The target is human ferredoxin-fold anticodon-binding domain-containing protein 1 (FDXACB1).

Target sequence: LYPPCYVHDVSFWIDQKKGFDELEFHTVARAVSQDTIISIQFLSRFQHPKTQQVSLCYRLTYQTCDKALTQQQVASMQSQFRKEIQQHLYVIPR

Starting antibody Fv, numbered sequentially along each chain: VH: QVQLVQSGAEVKKPGATVKISCKVSGYTFTDYYMHWVQQAPGKGLEWMGRVDPEDGETKYDPKFQGRVTITADTSTDTAYMELSSLRSEDTAVYYCARDYYGDISYWRYFDYWGQGTLVTVSS VL: DIVMTQSPDSLAVSLGERATINCKSSESVLYSSDNKNYLAWYQQKPGQPPKLLIYWASTRESGVPDRFSGSGSGTDFTLTISSLQAEDVAVYYCQQYYSTPTFGQGTKLEQL

Modelled complex:
Amino acid sequence: LYPPCYVHDVSFWIDQKKGFDELEFHTVARAVSQDTIISIQFLSRFQHPKTQQVSLCYRLTYQTCDKALTQQQVASMQSQFRKEIQQHLYVIPR
Amino acid sequence: QVQLVQSGAEVKKPGATVKISCKVSGYTFTDYYMHWVQQAPGKGLEWMGRVDPEDGETKYDPKFQGRVTITADTSTDTAYMELSSLRSEDTAVYYCARDYYGDISYWRYFDYWGQGTLVTVSS
Amino acid sequence: DIVMTQSPDSLAVSLGERATINCKSSESVLYSSDNKNYLAWYQQKPGQPPKLLIYWASTRESGVPDRFSGSGSGTDFTLTISSLQAEDVAVYYCQQYYSTPTFGQGTKLEQL
């Protein structure tokens, strides 16, 4: 049997002057999830037609090889990840 | 017309501090980061750090962390780089450089450079 | 840090001939969110600051002659001068801006 995996998308507004550090985004994801996030896939870029603000959306896949994850554990990691990127990457989660 | 004009060459002794200015014109100073780049004689370019002139936020390369201070004075449209505890290997030309604004990326390329300031550290 | 390695360290090219300078990064500089290579090329003449030639690996900066072109993706990049002019004698640097900026060691281009 394969271990369950959970897929959560994260989207956020970036600060266009400060910019978005994609490498650091991956680093924060690995740190917060203790490497439970095994895949990070860029999905889309959206520019708001009136404000010109830009948002990005990524898909995160959570899975372990040796321990079954629960939906609550993954939700907690996702919540913490959203807080960490806001603190470190000049983003506002949607 | 964008211009970055740096202060003149300096001669310093080991252990001293140097502070180089970079006065800008031809654009809105607070709209772009200002970076500083070191080039030792006969060597390549090394990024030192940057400042956001709008809020004073800085980021430094670990090689220079603790010895470099980069600031911006919006009343005079002038950026400064101060390097302390100078060593002979700090002998180099120092450039200020403006990054390009308008991309989504955190790191950018440098579209305008100052003329360079030679700092010579000798005993 | 992403290490940028240029080759050759120097080359001599006759006027009107093609010059080719290579740049290799230790890690990919391709940004997934915009699918662009975060790689720039600079020209530096003696006593002058670097001058931006190419950004996003292949986009020529305004005012840069058509004989300069950039190519490559991921980790391997090339600057080509299709027909060398005397004023092209300089040192050329590649720079990545995918992460904390780093430069190649430089390639000195001389007139043969």

All structures and binding outcomes here are computational estimates, and none has been measured.

The first design puts serine in place of VH Asp103, in CDR-H3, and is a far poorer predicted binder. The aspartate only grazes target Gln16, yet with serine the antibody cannot be placed reliably on the target. So slight a contact does not explain the loss, though the negative charge or an effect on loop shape may matter. The starting antibody remains the parent sequence.

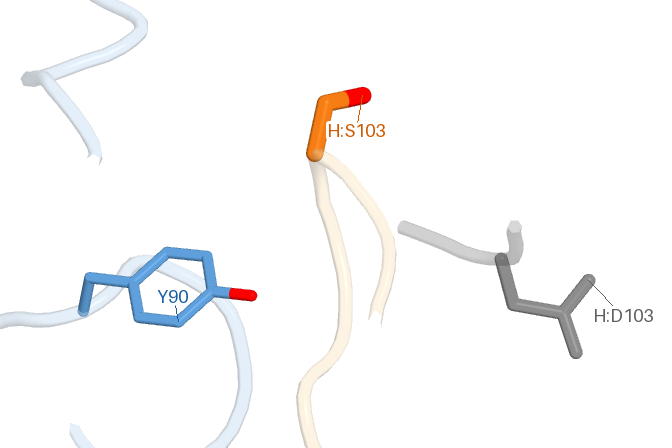
Serine (orange) in place of VH Asp103 (gray), with the old binder laid onto the new pose and target Tyr90 in blue. Here and below, any dashes link polar atoms that lie close in one sampled model; the text counts only contacts that most of the models share.

With glutamine in place of VL Glu27 in CDR-L1 and tyrosine in place of VL Thr100 in CDR-L3, the next design slightly outperforms the parent sequence in silico. Neither position holds a steady contact before or after. Elsewhere, VH Ile104 gains packing against target Val54, while VH Tyr106 loses its backbone hydrogen bond with target Phe20 and its contact with target Tyr90, and VH Trp107 loses its bond to target Asp21. These shifts do not clearly account for the small gain. Both replacements are carried forward.

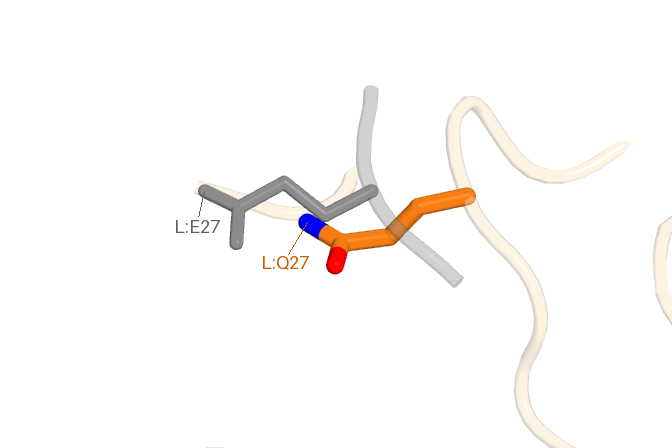
Glutamine in place of VL Glu27, with no target residue near enough to draw.

Leucine in place of VL Ser33 in CDR-L1, together with threonine back in place of VL Tyr100, gives a better predicted binder. The serine rests against target Phe42, whereas leucine reaches target Phe20 as well, and VL position 100 still has no lasting contact. VL Tyr31 gains a hydrogen bond to target Glu22, although packing is lost between VH Tyr106 and target Gly19 and between VL Tyr98 and target Leu23. A nonpolar side chain plausibly suits the phenylalanine rings better than a hydroxyl does, but the leucine is not tested alone. This design becomes the parent sequence.

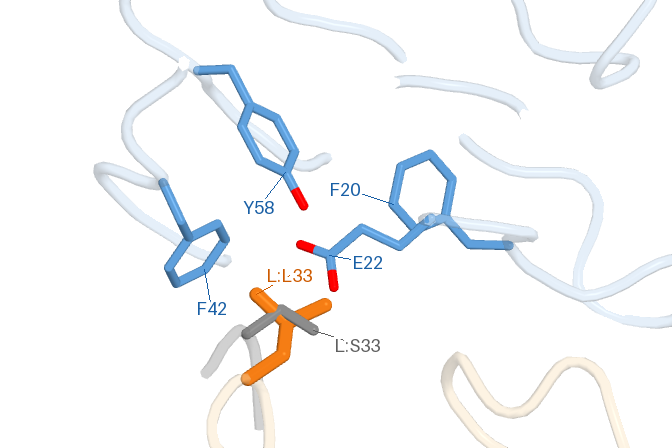
Leucine in place of VL Ser33, beside target Phe20, Glu22, Phe42 and Tyr58.

The next design combines proline in place of VH Gly102, proline in place of VL Leu33, and tyrosines in place of VL Trp56 and VL Thr59 in CDR-L2. In silico it outperforms the parent sequence by a wide margin. VL Pro33 keeps the contact with target Phe42 and trades target Phe20 for Leu56. VH Pro102 gives up the glycine's faint touch on target Gln16, and the CDR-L2 positions make no steady contact in either form.

Nearby in CDR-H3, VH Ile104 now lies against target Arg45, and VH Tyr106 recovers its packing on target Gly19 and its backbone bond with target Phe20. Hydrogen bonds from VH Arg108 to the target Gln16 backbone and from VL Tyr31 to target Glu22 disappear. Proline restricts backbone motion and may hold these loops in a favorable shape, though no single replacement can take the credit. All four are kept.

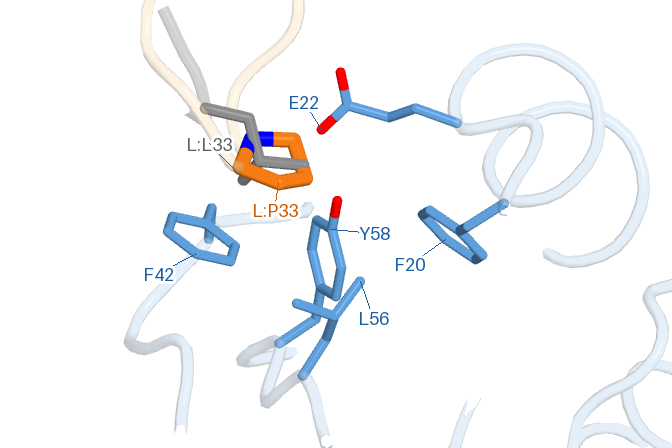
Proline in place of VL Leu33, with target Phe20, Glu22, Phe42, Leu56 and Tyr58.

Phenylalanine in place of VH Tyr101, threonine in place of VL Tyr59 and glycine in place of VL Ser99 leave predicted binding about the same. In CDR-H3, the phenylalanine lacks the tyrosine's packing against target Lys17. That lysine also loses its bonds with VH Thr30, Asp52 and Arg108, while gaining packing from VH Glu54. In CDR-L3, glycine only brushes target Leu23, where serine sits closely, and the framework residue VL Ile2 picks up the contact. The new packing may offset the losses. The parent sequence stays as it is.

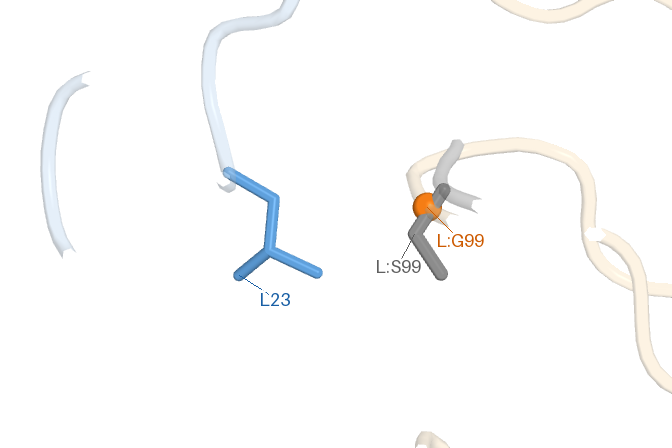
Glycine in place of VL Ser99, next to target Leu23.

Taken alone, glycine in place of VL Ser99 also matches the parent sequence in silico. Again the contact with target Leu23 passes largely to VL Ile2, which suggests that the serine side chain is dispensable. The replacement is not adopted here.

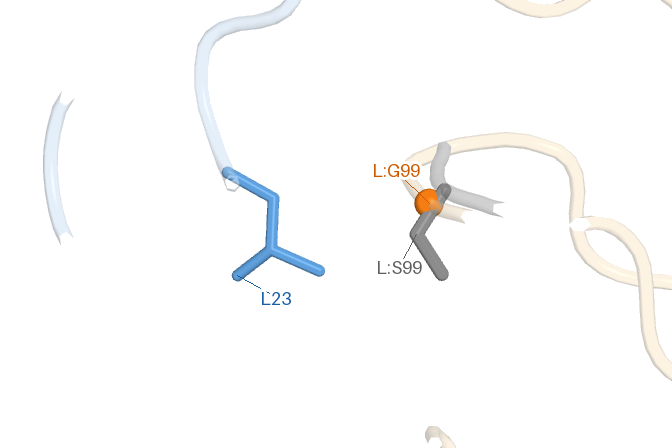
Glycine in place of VL Ser99 as a single replacement, with target Leu23.

A design with glutamate in place of VH Arg50 in CDR-H2 and lysine in place of VL Leu30 in CDR-L1 is an equivalent predicted binder. An acid might be expected to attract target Lys18, which the arginine just reaches, but the glutamate forms no stable contact. VL position 30 stays at the fringe of target Glu22. VH Tyr101 gains hydrogen bonds to the backbone of target Gln16 and Lys17, as VH Thr30 and Arg108 lose theirs to that lysine, possibly an even exchange. Neither replacement is kept.

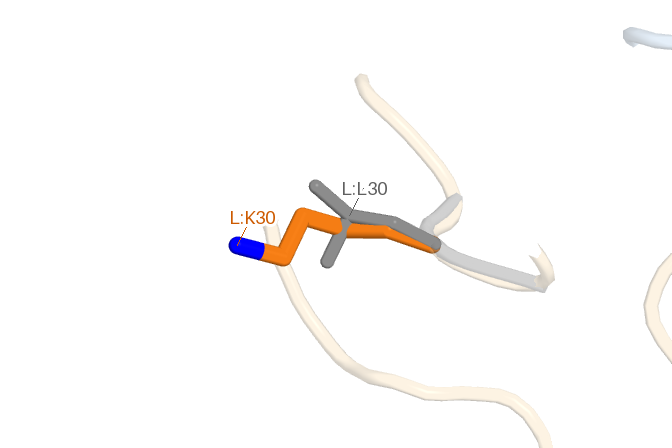
Lysine in place of VL Leu30, with no target residue close enough to show.

Histidine in place of VL Ser32 in CDR-L1, paired with glycine in place of VL Ser99, underperforms in silico. Histidine preserves the serine's hydrogen bonds to target Glu22 and its contact with target Phe42, and adds packing against the glutamate. Glycine again draws back from target Leu23. In CDR-H3, VH Ile104 loses target Ile14 and its backbone bond with target Phe20, and VH Tyr106 loses target Gly19, although VH Tyr101 gains contacts with target Gln16 and Lys17. Since the glycine alone is neutral, the histidine may unsettle CDR-H3 in this particular combination. The parent sequence is retained.

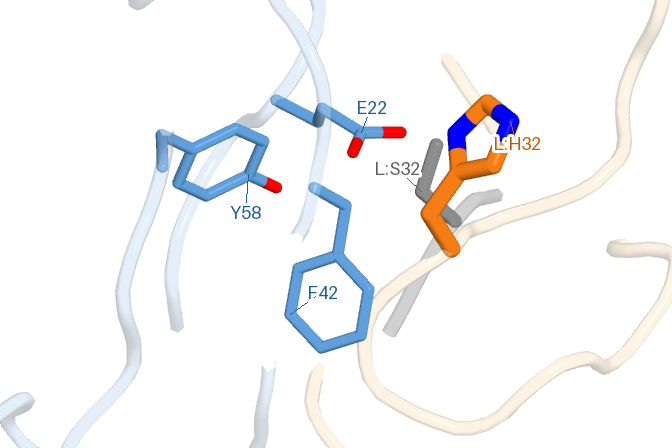
Histidine in place of VL Ser32, with target Glu22, Phe42 and Tyr58.

Next come tryptophan in place of VH Arg50, threonine in place of VL Tyr59 and alanine in place of VL Ser99, and predicted binding is essentially unchanged. Alanine meets target Leu23 as serine does, and neither the tryptophan nor the threonine finds a steady partner. VH position 50 thus seems tolerant of basic, acidic and aromatic side chains. None of these replacements goes forward.

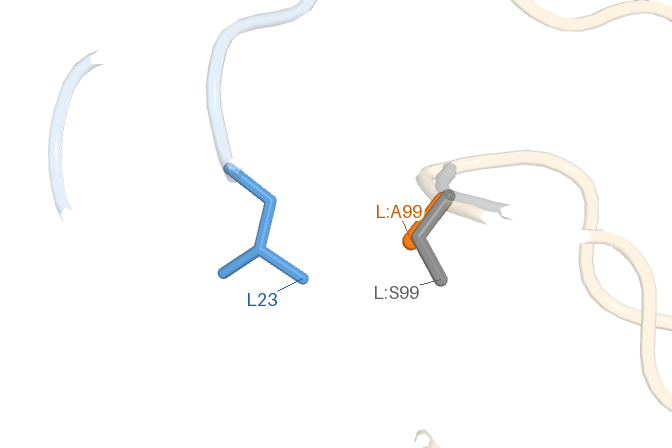
Alanine in place of VL Ser99, beside target Leu23.

Another design has histidine in place of VL Ser32, glycine in place of VL Ser99 and histidine in place of VL Thr100. It is a better predicted binder than the parent sequence. As before, VL His32 adds packing on target Glu22 and VL Gly99 eases away from target Leu23, but this time the CDR-H3 contacts survive. Only VL His100 separates this design from the pair that underperforms, so it makes the difference in this background. It has no steady target contact and may act indirectly, perhaps through the arrangement of the loops. All three replacements enter the parent sequence.

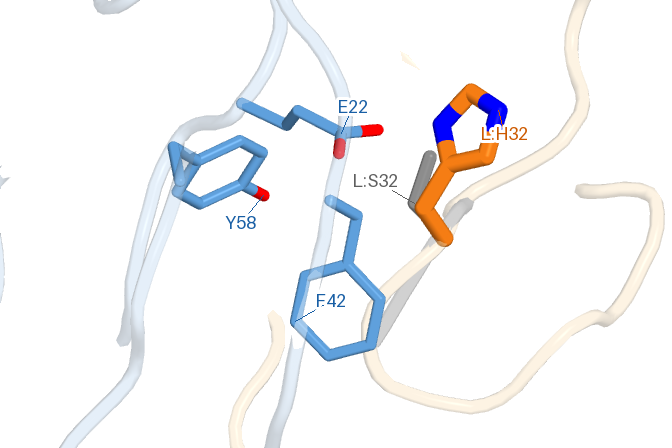
Histidine in place of VL Ser32, shown near target Glu22, Phe42 and Tyr58.

Glutamine in place of VH Asp55, in CDR-H2, underperforms severely in silico. The aspartate forms a salt bridge with target Lys18, and with glutamine no dependable binding arrangement emerges. The longer, neutral amide can make hydrogen bonds but cannot pair charges, which probably explains the loss. The aspartate stays.

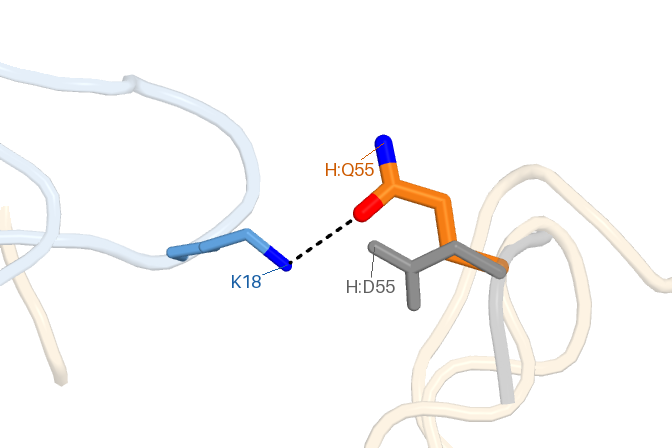
Glutamine in place of VH Asp55, with target Lys18 and the old binder overlaid on the new pose.

With phenylalanine in place of VH Tyr101, serine in place of VL His32 and threonine in place of VL Tyr59, the design is on a par with the parent sequence in silico. Serine gives up packing on target Glu22 but keeps the hydrogen bonds to it and the contact with target Phe42, so the histidine ring appears optional. The phenylalanine only skims target Lys17, where the tyrosine by now has no steady contact, and VL position 59 remains unengaged. The parent sequence is unchanged.

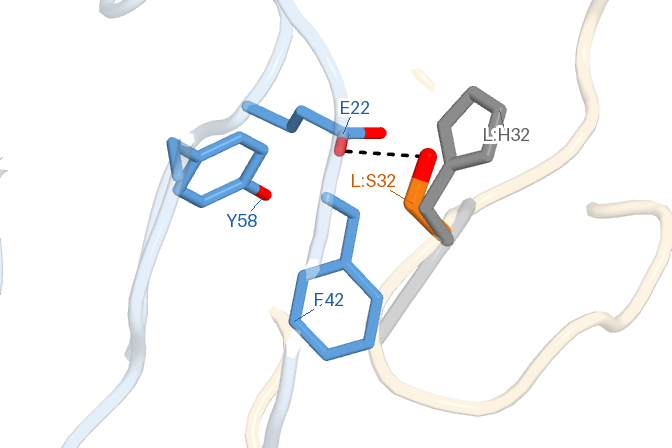
Serine in place of VL His32, with target Glu22, Phe42 and Tyr58.

Aspartate in place of VH Thr30 in CDR-H1, along with threonine in place of VL Tyr59, makes neither a better nor a poorer predicted binder. The backbone hydrogen bond from VH Thr30 to target Lys17 fades to a marginal contact, and the new acid forms no salt bridge. That bond seems to contribute little. The design is set aside.

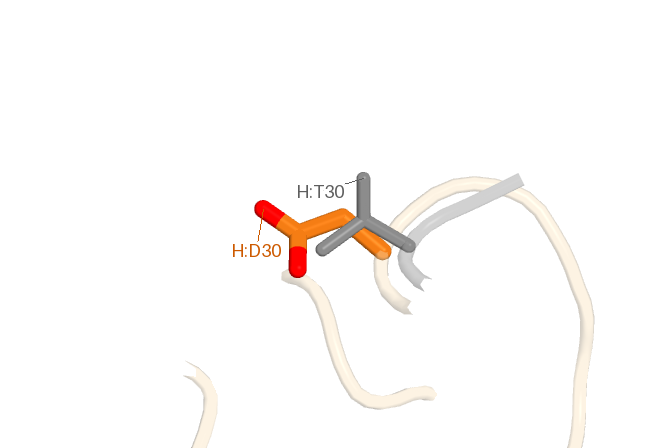
Aspartate in place of VH Thr30, with no target residue within drawing range.

Phenylalanine in place of VL Tyr31, in CDR-L1, performs much like the parent sequence in silico. Removing the hydroxyl removes a hydrogen bond to the target Phe20 backbone, but the ring still lies against target Phe20 and Glu22, suggesting that packing is its main role. Elsewhere, VH Tyr33 and Glu54 gain contacts with target Lys17, as does VH Ile104 with target Gln16. In exchange, VH Thr30 loses its bond to target Lys17, VH Glu57 its packing on target Tyr90, and VH Asp103 a salt bridge with target Arg45. The tyrosine is retained.

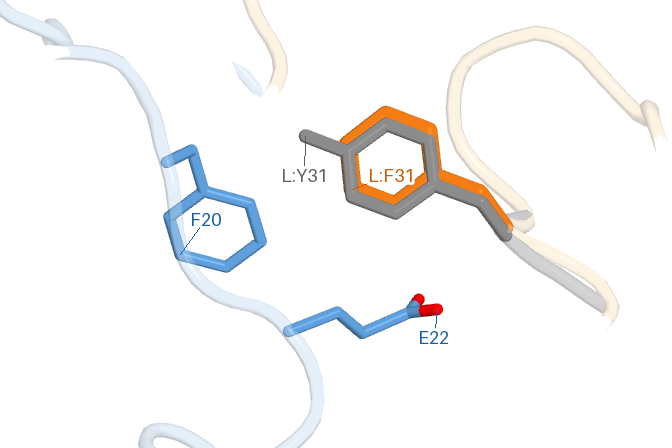
Phenylalanine in place of VL Tyr31, beside target Phe20 and Glu22.

The best design overall carries VH Pro102 and VL Gln27, His32, Pro33, Tyr56, Tyr59, Gly99 and His100. It is a far better predicted binder than the starting antibody, and its interface is modelled with confidence.

Its sequence: VH: QVQLVQSGAEVKKPGATVKISCKVSGYTFTDYYMHWVQQAPGKGLEWMGRVDPEDGETKYDPKFQGRVTITADTSTDTAYMELSSLRSEDTAVYYCARDYYPDISYWRYFDYWGQGTLVTVSS VL: DIVMTQSPDSLAVSLGERATINCKSSQSVLYHPDNKNYLAWYQQKPGQPPKLLIYYASYRESGVPDRFSGSGSGTDFTLTISSLQAEDVAVYYCQQYYGHPTFGQGTKLEQL

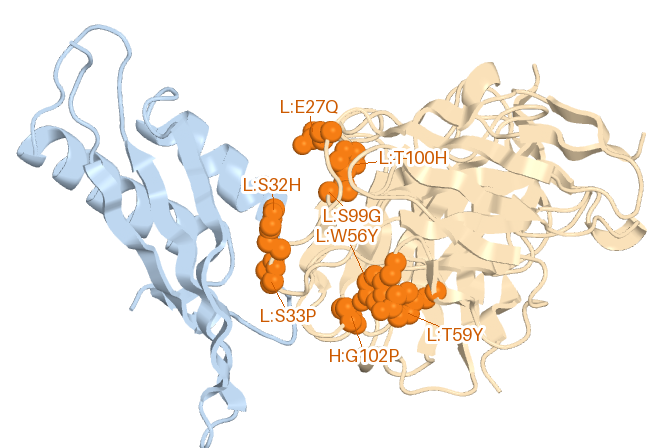
The whole final complex, with the target in pale blue, the binder in pale orange and side chains that differ from the start as orange spheres.

Against this target, the predictions favor an acidic CDR-H2, with VH Asp52, Asp55 and Glu57 around target Lys18 and VH Glu54 paired with target Lys17. In CDR-H3, they favor VH Asp103 facing target Arg45, and bulky VH Ile104 and Tyr106 packing against the target while their backbones bond to target Phe20. In CDR-L1, they favor an aromatic ring at VL position 31, a hydrogen-bond donor for target Glu22 at VL position 32, and a nonpolar residue at VL position 33 against target Phe42.

The largest predicted gain comes from a combination that includes prolines at VH position 102 and VL position 33, while VL position 99 accepts serine, alanine or glycine. The changes to avoid, by these predictions, are removing the aspartate at VH position 55 or 103, and pairing VL His32 with VL Gly99 while VL position 100 is still threonine.